# Nanobody design against a response regulator transcription factor from Alphaproteobacteria

Target sequence: MPALDAIAALFGLTAAERRVAGHVAAGLTRKEIAAAGGVSDGTVKSQLATIFDKTGTGDQRELELLMRELSPPLRSS

Starting nanobody, numbered sequentially along the chain: EVQLVESGGGLVQPGGSLRLSCAASGYTSSIIVMGWYRQAPGKGREFVAAIVSAGNTLYADSVKGRFTISRDNSKNTVYLQMNSLRAEDTAVYYCAAALRGGGGQRYWGQGTQVTVSS

Co-folded model of the target and the binder:
């Protein structure tokens, strides 16, 4: 199961929140995410705050680490 | 300091059942996810199941329908009910937890051995 889908299922992310989380994982800035979704920067900021609160993370790096730990690690050591 | 203590492992015949427990203590913030991983000899660690405090669960495909994860929030204890055990379920089972605001760090127990053999 893809790590993003696992996080969305476990933490109850909405479809919109899942999309934003996916853009964060792809390395997009907040400005780029706003442009991609056709929404304001303030809307993306609010969505990110909700995602981080739901997942218990503080930033993109923490979210990415959590996603990695929930993936089935084939070669993790 | 977060401590996770597993129990309930042992030797069981194929088709049998075991129930693992993991009790958490020493946490300074809420535990957002608890779960189980396992590692068979000569293999990497693999995900088994996870549960969040709201009750949502996730299972590896290899255990769906046979294993059930549950959580007692009042005791911060997670359980793994393992039914219809097979030889390929033999492994050391590790409890894991992540805390809110913990920087993505995951805490691990010492592991409990589950052996499925006739």

All structures and effects on binding described here were computed, not measured.

## 1. L99→M and G103→L

As a result of L99→M and G103→L in the binder's CDR3, predicted affinity fell. Neither this variant nor the starting design could be placed reliably on the target, so contacts offered no explanation. The starting design remained the template, the best design so far and the basis for the next variant.

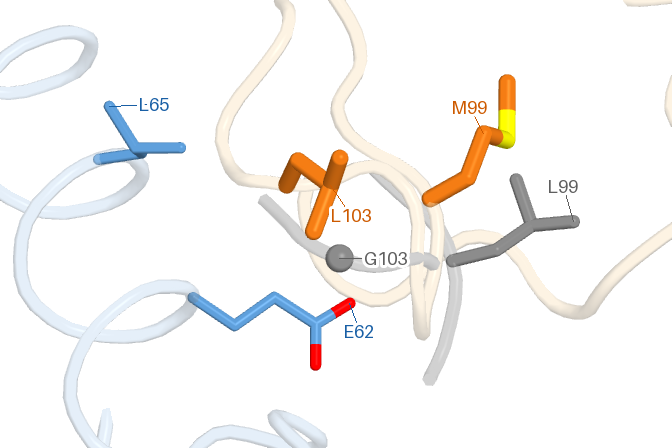
L99→M and G103→L near target E62 and L65, with old side chains gray, new ones orange and target residues blue. These views use one predicted model apiece and draw its polar contacts as dashes; a bond that most other predictions lack is treated as absent in the text.

## 2. V33→A and G104→P

Grafting V33→A in CDR1 and G104→P in CDR3 onto the template loosened its predicted grip. One replacement trimmed a hydrophobic side chain and the other restricted the backbone, but the binding position was still too uncertain to interpret either.

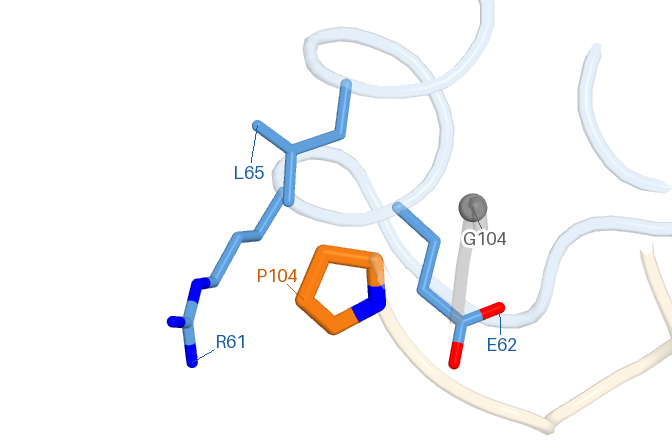
G104→P near target R61, E62 and L65.

## 3. V52→Y and L99→V

The variant with V52→Y in CDR2 and L99→V in CDR3 was estimated to have lower affinity than the template. With a bulky ring at 52 and a shorter side chain at 99, it again found no dependable placement.

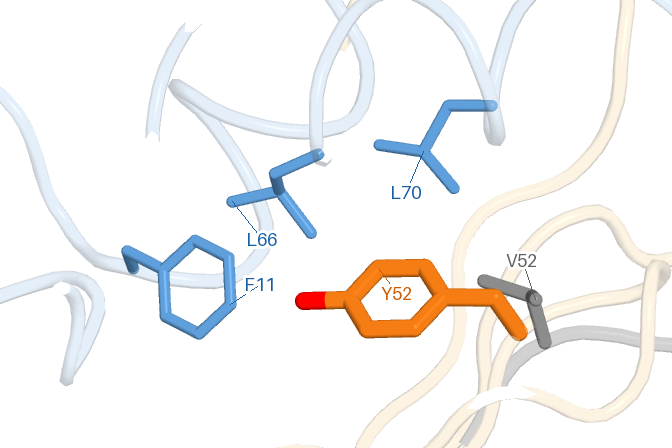
V52→Y near target F11, L66 and L70, with the old binder laid onto the new pose.

## 4. R106→W

The model suggested that R106→W in CDR3 left affinity higher than before. The binder now took a well-defined position, with the tryptophan against target L66, E69 and L70. Its broad ring probably provided an anchor by covering the leucines on this helix. The variant became the template.

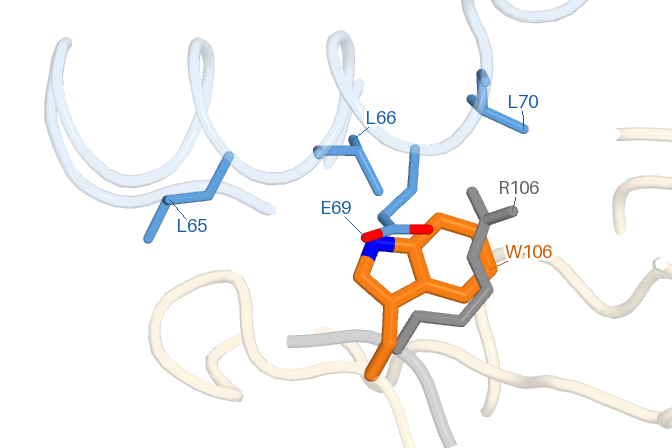
R106→W near target L65, L66, E69 and L70.

## 5. V52→T and W106→R

With V52→T and W106→R applied, predicted binding was greatly reduced. Binder V52 had rested against target L10 and F11, and binder W106 against target L66, E69 and L70. Making both more polar left no reliable pose, plausibly because hydrophobic contact was weakened in two places at once.

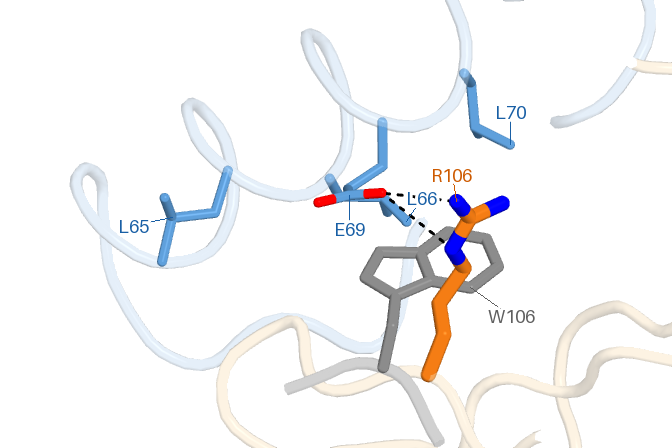
W106→R near target L65, L66, E69 and L70.

## 6. V52→S and A54→D

Two replacements were made in CDR2, V52→S and A54→D, and the computed outcome was an improvement. Serine gave up valine's contact with target F11 but stayed against target L10 and hydrogen-bonded to its backbone. Binder I32 also gained contact with target F11, and binder A50 with target L10.

Position 54 had no lasting contact before or after, so serine seemed the likelier contributor, though it was not tested alone. Both replacements were carried forward.

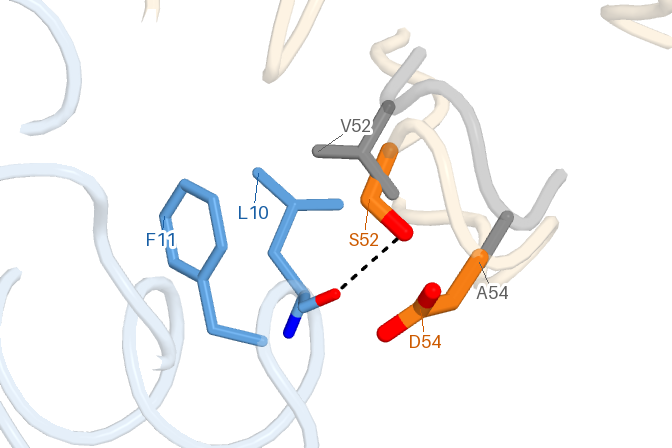
V52→S and A54→D with target L10 and F11.

## 7. A98→V and G102→F

As a result of A98→V and G102→F in CDR3, modelled affinity declined. Valine met target L66 more fully than alanine had, while phenylalanine lost glycine's faint contact with target G56 and found no stable partner. Binder W106 also lost a hydrogen bond to the backbone of target L66. These losses may have outweighed the added packing.

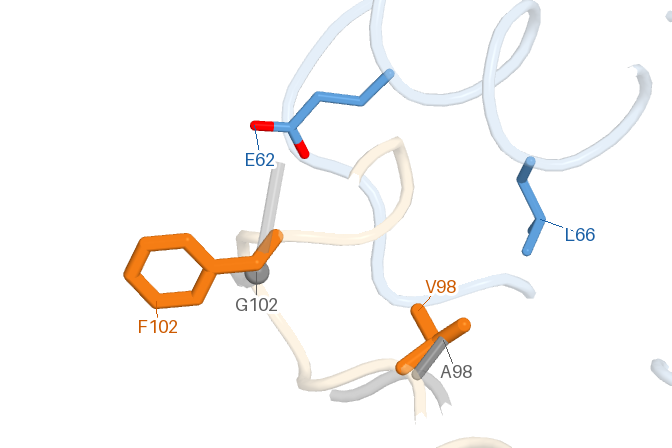
A98→V and G102→F with target E62 and L66.

## 8. V33→F and L99→Q

Introducing V33→F and L99→Q weakened the template's predicted hold. Valine had contacted target F11, and phenylalanine reached target L10 as well. Position 99 only grazed target G56 with either side chain. The contacts did not explain the decline, but a wider reach was evidently no guarantee of improvement.

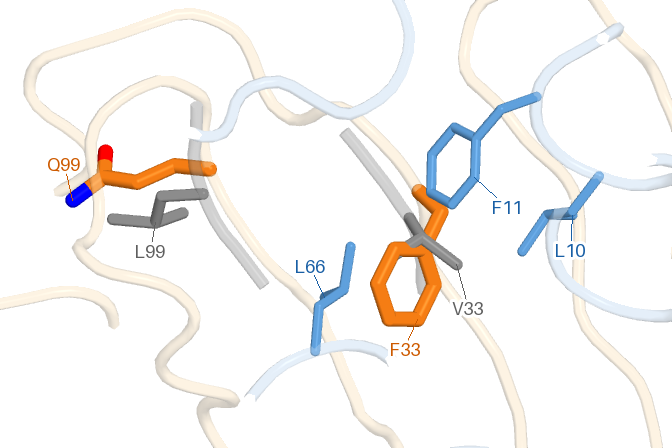
V33→F and L99→Q with target L10, F11 and L66.

## 9. I51→L and T57→V

The affinity of the I51→L and T57→V variant was estimated to be close to the template's. Both CDR2 positions merely brushed target L10 before and after, which may be why side chains of similar size made little difference. The template was kept.

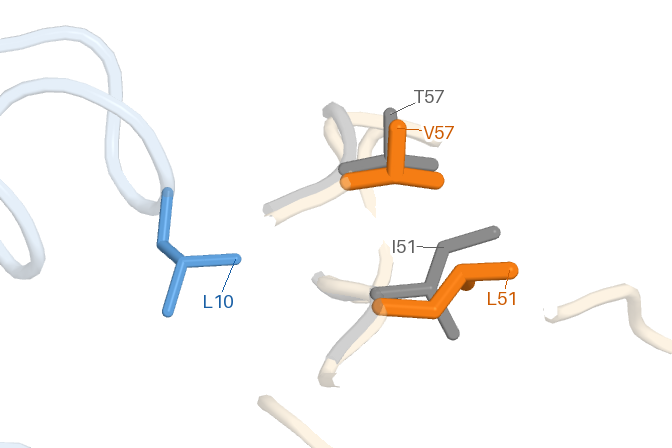
I51→L and T57→V near target L10.

## 10. I32→S and S52→N

According to the model, I32→S and S52→N left affinity lower than before. In CDR1, isoleucine had lain against target F11 and L66, whereas serine only skimmed target T55. Asparagine preserved both the packing and the backbone hydrogen bond at target L10, so the lost hydrophobic contact at 32 was the more apparent cause.

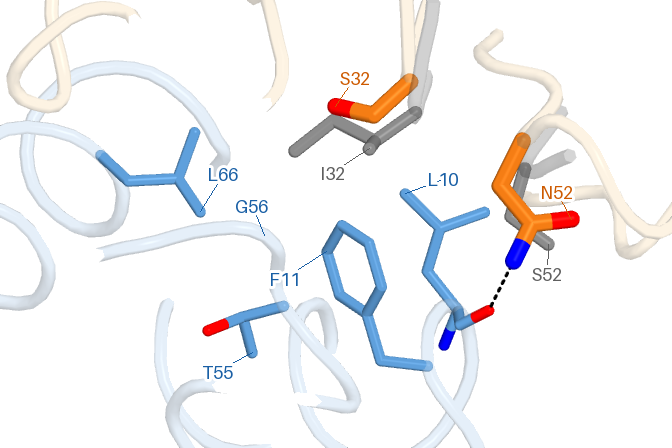
I32→S and S52→N with target L10, F11, T55, G56 and L66.

## 11. S53→T, N56→A and W106→R

With S53→T, N56→A and W106→R applied, binding was predicted to be enhanced. The pose shifted, and arginine formed a salt bridge with target E69 in place of tryptophan's packing and hydrogen bond along that helix. Binder A56 lay against target A9, whereas asparagine had contacted target L10 and bonded to its backbone. Position 53 still had no steady partner.

Elsewhere, binder I32 gained contact with target T55, and binder L58 with target I7. Binder Y37 exchanged its hydrogen bond to the backbone of target E69 for one to the side chain. Binder R45 lost its salt bridge to that glutamate, and binder S52 its hydrogen bond to target L10.

Arginine had fared worse than tryptophan earlier, so its value probably depended on the altered CDR2 and the shifted pose. All three replacements entered the template.

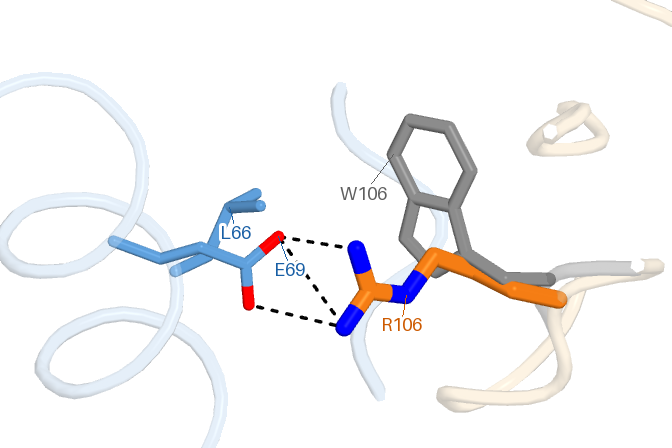
W106→R near target L66 and E69, with the old binder laid onto the new pose.

## 12. L58→E and R100→S

The binder received L58→E and R100→S, and the predicted outcome was a steep decline. In CDR2, leucine had nestled among target A6, I7, L10 and L70, while in CDR3, arginine had formed a salt bridge with target D53. The variant could not be placed reliably. Putting a charge into a hydrophobic patch and removing a charge pair could both have contributed.

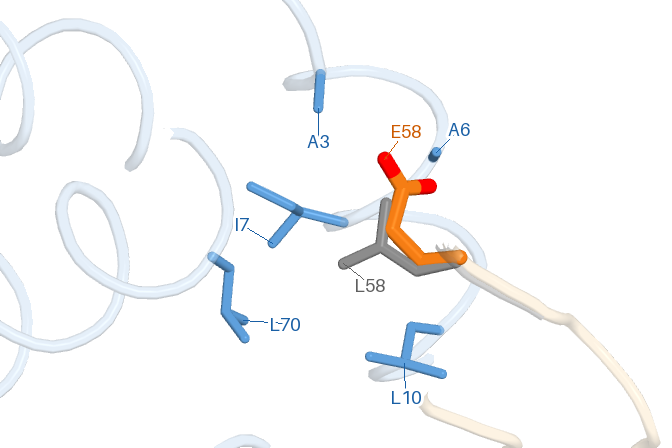
L58→E near target A3, A6, I7, L10 and L70, with the variant laid onto the template's pose.

## 13. L58→A

As a result of L58→A alone, predicted affinity dropped sharply. The defined pose disappeared even with binder R100 retained. Alanine was presumably too short to span target A6, I7, L10 and L70, which pointed to leucine's hydrophobic bulk as a main support of the interface.

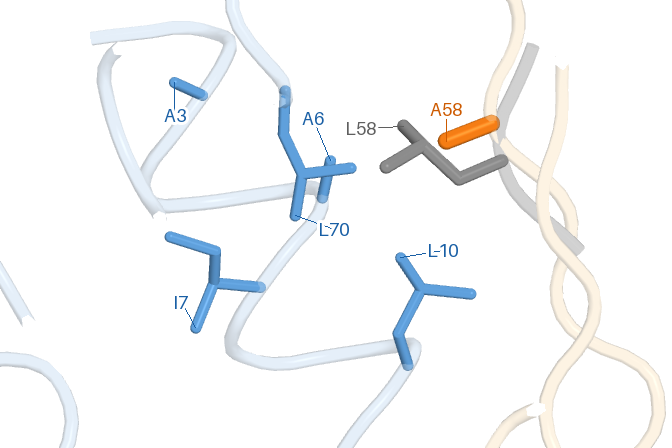
L58→A near target A3, A6, I7, L10 and L70.

## 14. V33→T, L99→S and R106→T

Grafting V33→T, L99→S and R106→T onto the template greatly loosened its modelled grip, leaving no trustworthy placement. Valine had covered target L10 and F11, leucine had lightly touched target G56, and arginine had paired with target E69. Added polarity at 33 and the lost charge at 106 were plausible causes but could not be separated.

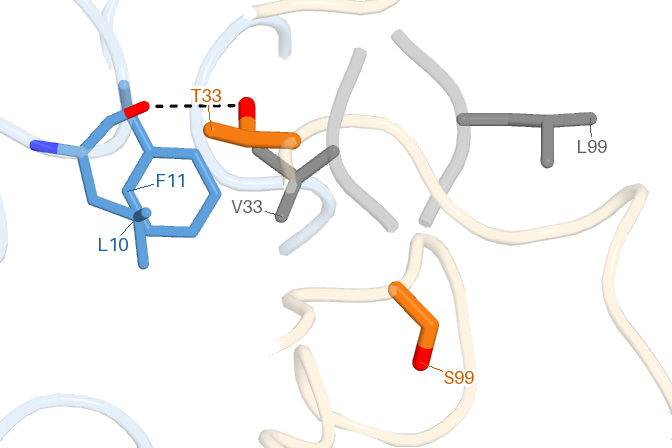
V33→T and L99→S with target L10 and F11.

## 15. A98→F and G102→S

The A98→F and G102→S variant was estimated to bind more tightly than the template. Alanine had made no persistent contact, but phenylalanine reached target F11 and L66. Serine turned glycine's glancing contact with target G56 into a hydrogen bond to its backbone.

Binder G101 also gained a backbone hydrogen bond to target D53, although binder L58 lost contact with target A6 and I7. The ring appeared to suit the hydrophobic helices and the hydroxyl the exposed loop. Both replacements were carried forward.

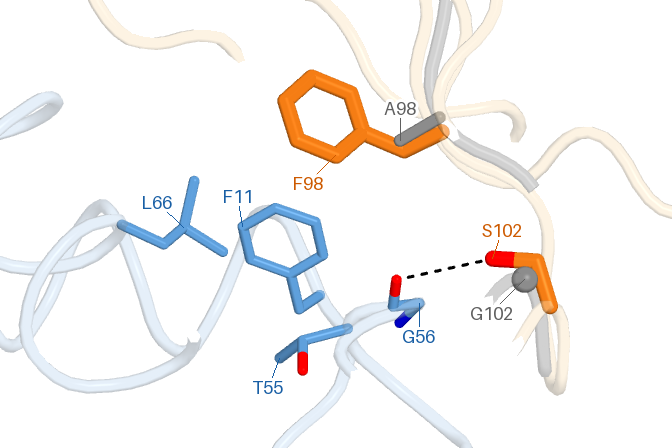
A98→F and G102→S with target F11, T55, G56 and L66.

## 16. S52→G and L99→F

The model indicated that S52→G and L99→F lowered affinity. Glycine kept only a trace of serine's contact with target L10, and phenylalanine engaged target G56 no better than leucine had. Binder G101 also lost a backbone hydrogen bond to target D53, suggesting a cost in both CDR2 and CDR3.

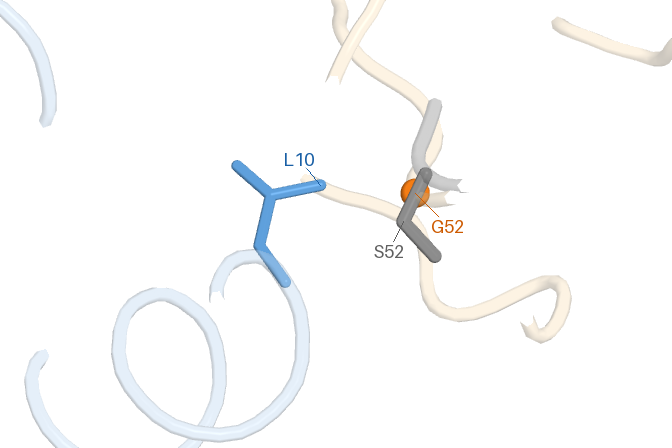
S52→G near target L10.

## 17. L58→N, F98→P and S102→I

With L58→N, F98→P and S102→I applied, binding was expected to be much weaker. The old side chains had engaged target L10, L70, F11, L66 and G56, but the variant adopted a different pose. Asparagine met target K31, A35 and D41, proline met target L28 and E32, and isoleucine met target M1, M67 and R68. These new contacts apparently could not make up for leaving the original hydrophobic patch.

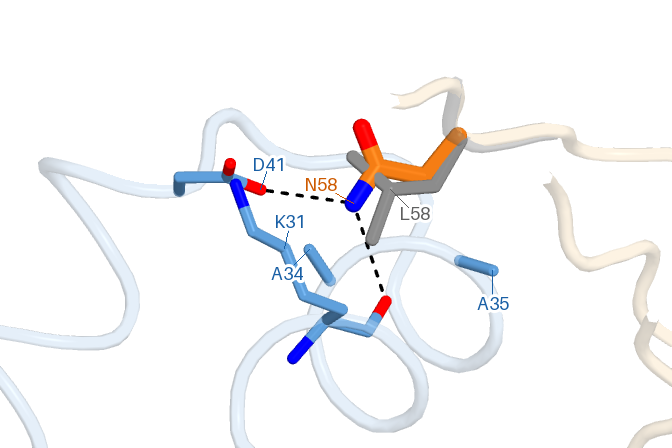
L58→N near target K31, A34, A35 and D41, with the old binder laid onto the new pose.

## 18. G101→S and G104→P

CDR3 was altered by G101→S and G104→P, and computed binding declined. Position 101 kept a hydrogen bond to target D53 but lost the one joining their backbones. Proline, which has no amide hydrogen, lost glycine's backbone bond with target G56 and only brushed target G56 and E62. Binder S102 lost its bond to target G56 too. The glycines had probably let the two backbones fit closely.

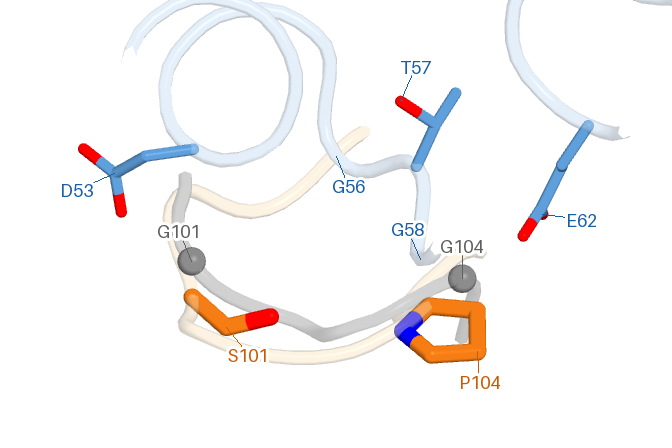
G101→S and G104→P with target D53, G56, T57, G58 and E62.

## The resulting design

Variant 15 was the best overall, with a confidently modelled interface and far better predicted binding than the start. It carried S52, T53, D54, A56, F98 and S102, while position 106 had returned to arginine.

Final sequence: EVQLVESGGGLVQPGGSLRLSCAASGYTSSIIVMGWYRQAPGKGREFVAAISTDGATLYADSVKGRFTISRDNSKNTVYLQMNSLRAEDTAVYYCAAFLRGSGGQRYWGQGTQVTVSS

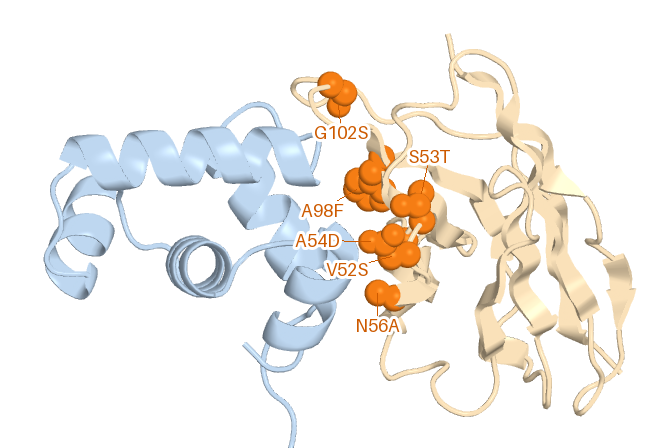
The final complex, with the target pale blue, the binder pale orange and side chains that differ from the start as orange spheres.

## What the target wanted from a binder

The predictions favored hydrophobic cover over target L10, F11, L66 and L70, supplied by binder I32, V33, F47, A50, L58 and F98. The evidence was clearest for L58, since most other positions were changed only in combination or not at all. Beside this patch, small side chains at binder 52 and 56 fitted against target L10 and A9.

Around it, the favored design paired binder R100 with target D53, and binder R106 and Y37 with target E69, although tryptophan had served at 106 in an earlier pose. Binder G101, S102 and G104 formed a small-residue stretch that hydrogen-bonded to target D53 and G56.

The predictions argued against a short or polar residue at binder 58. Less directly, they also disfavored polar residues at 32 and 33, loss of the salt bridges, and bulky or rigid replacements at 101, 102 and 104.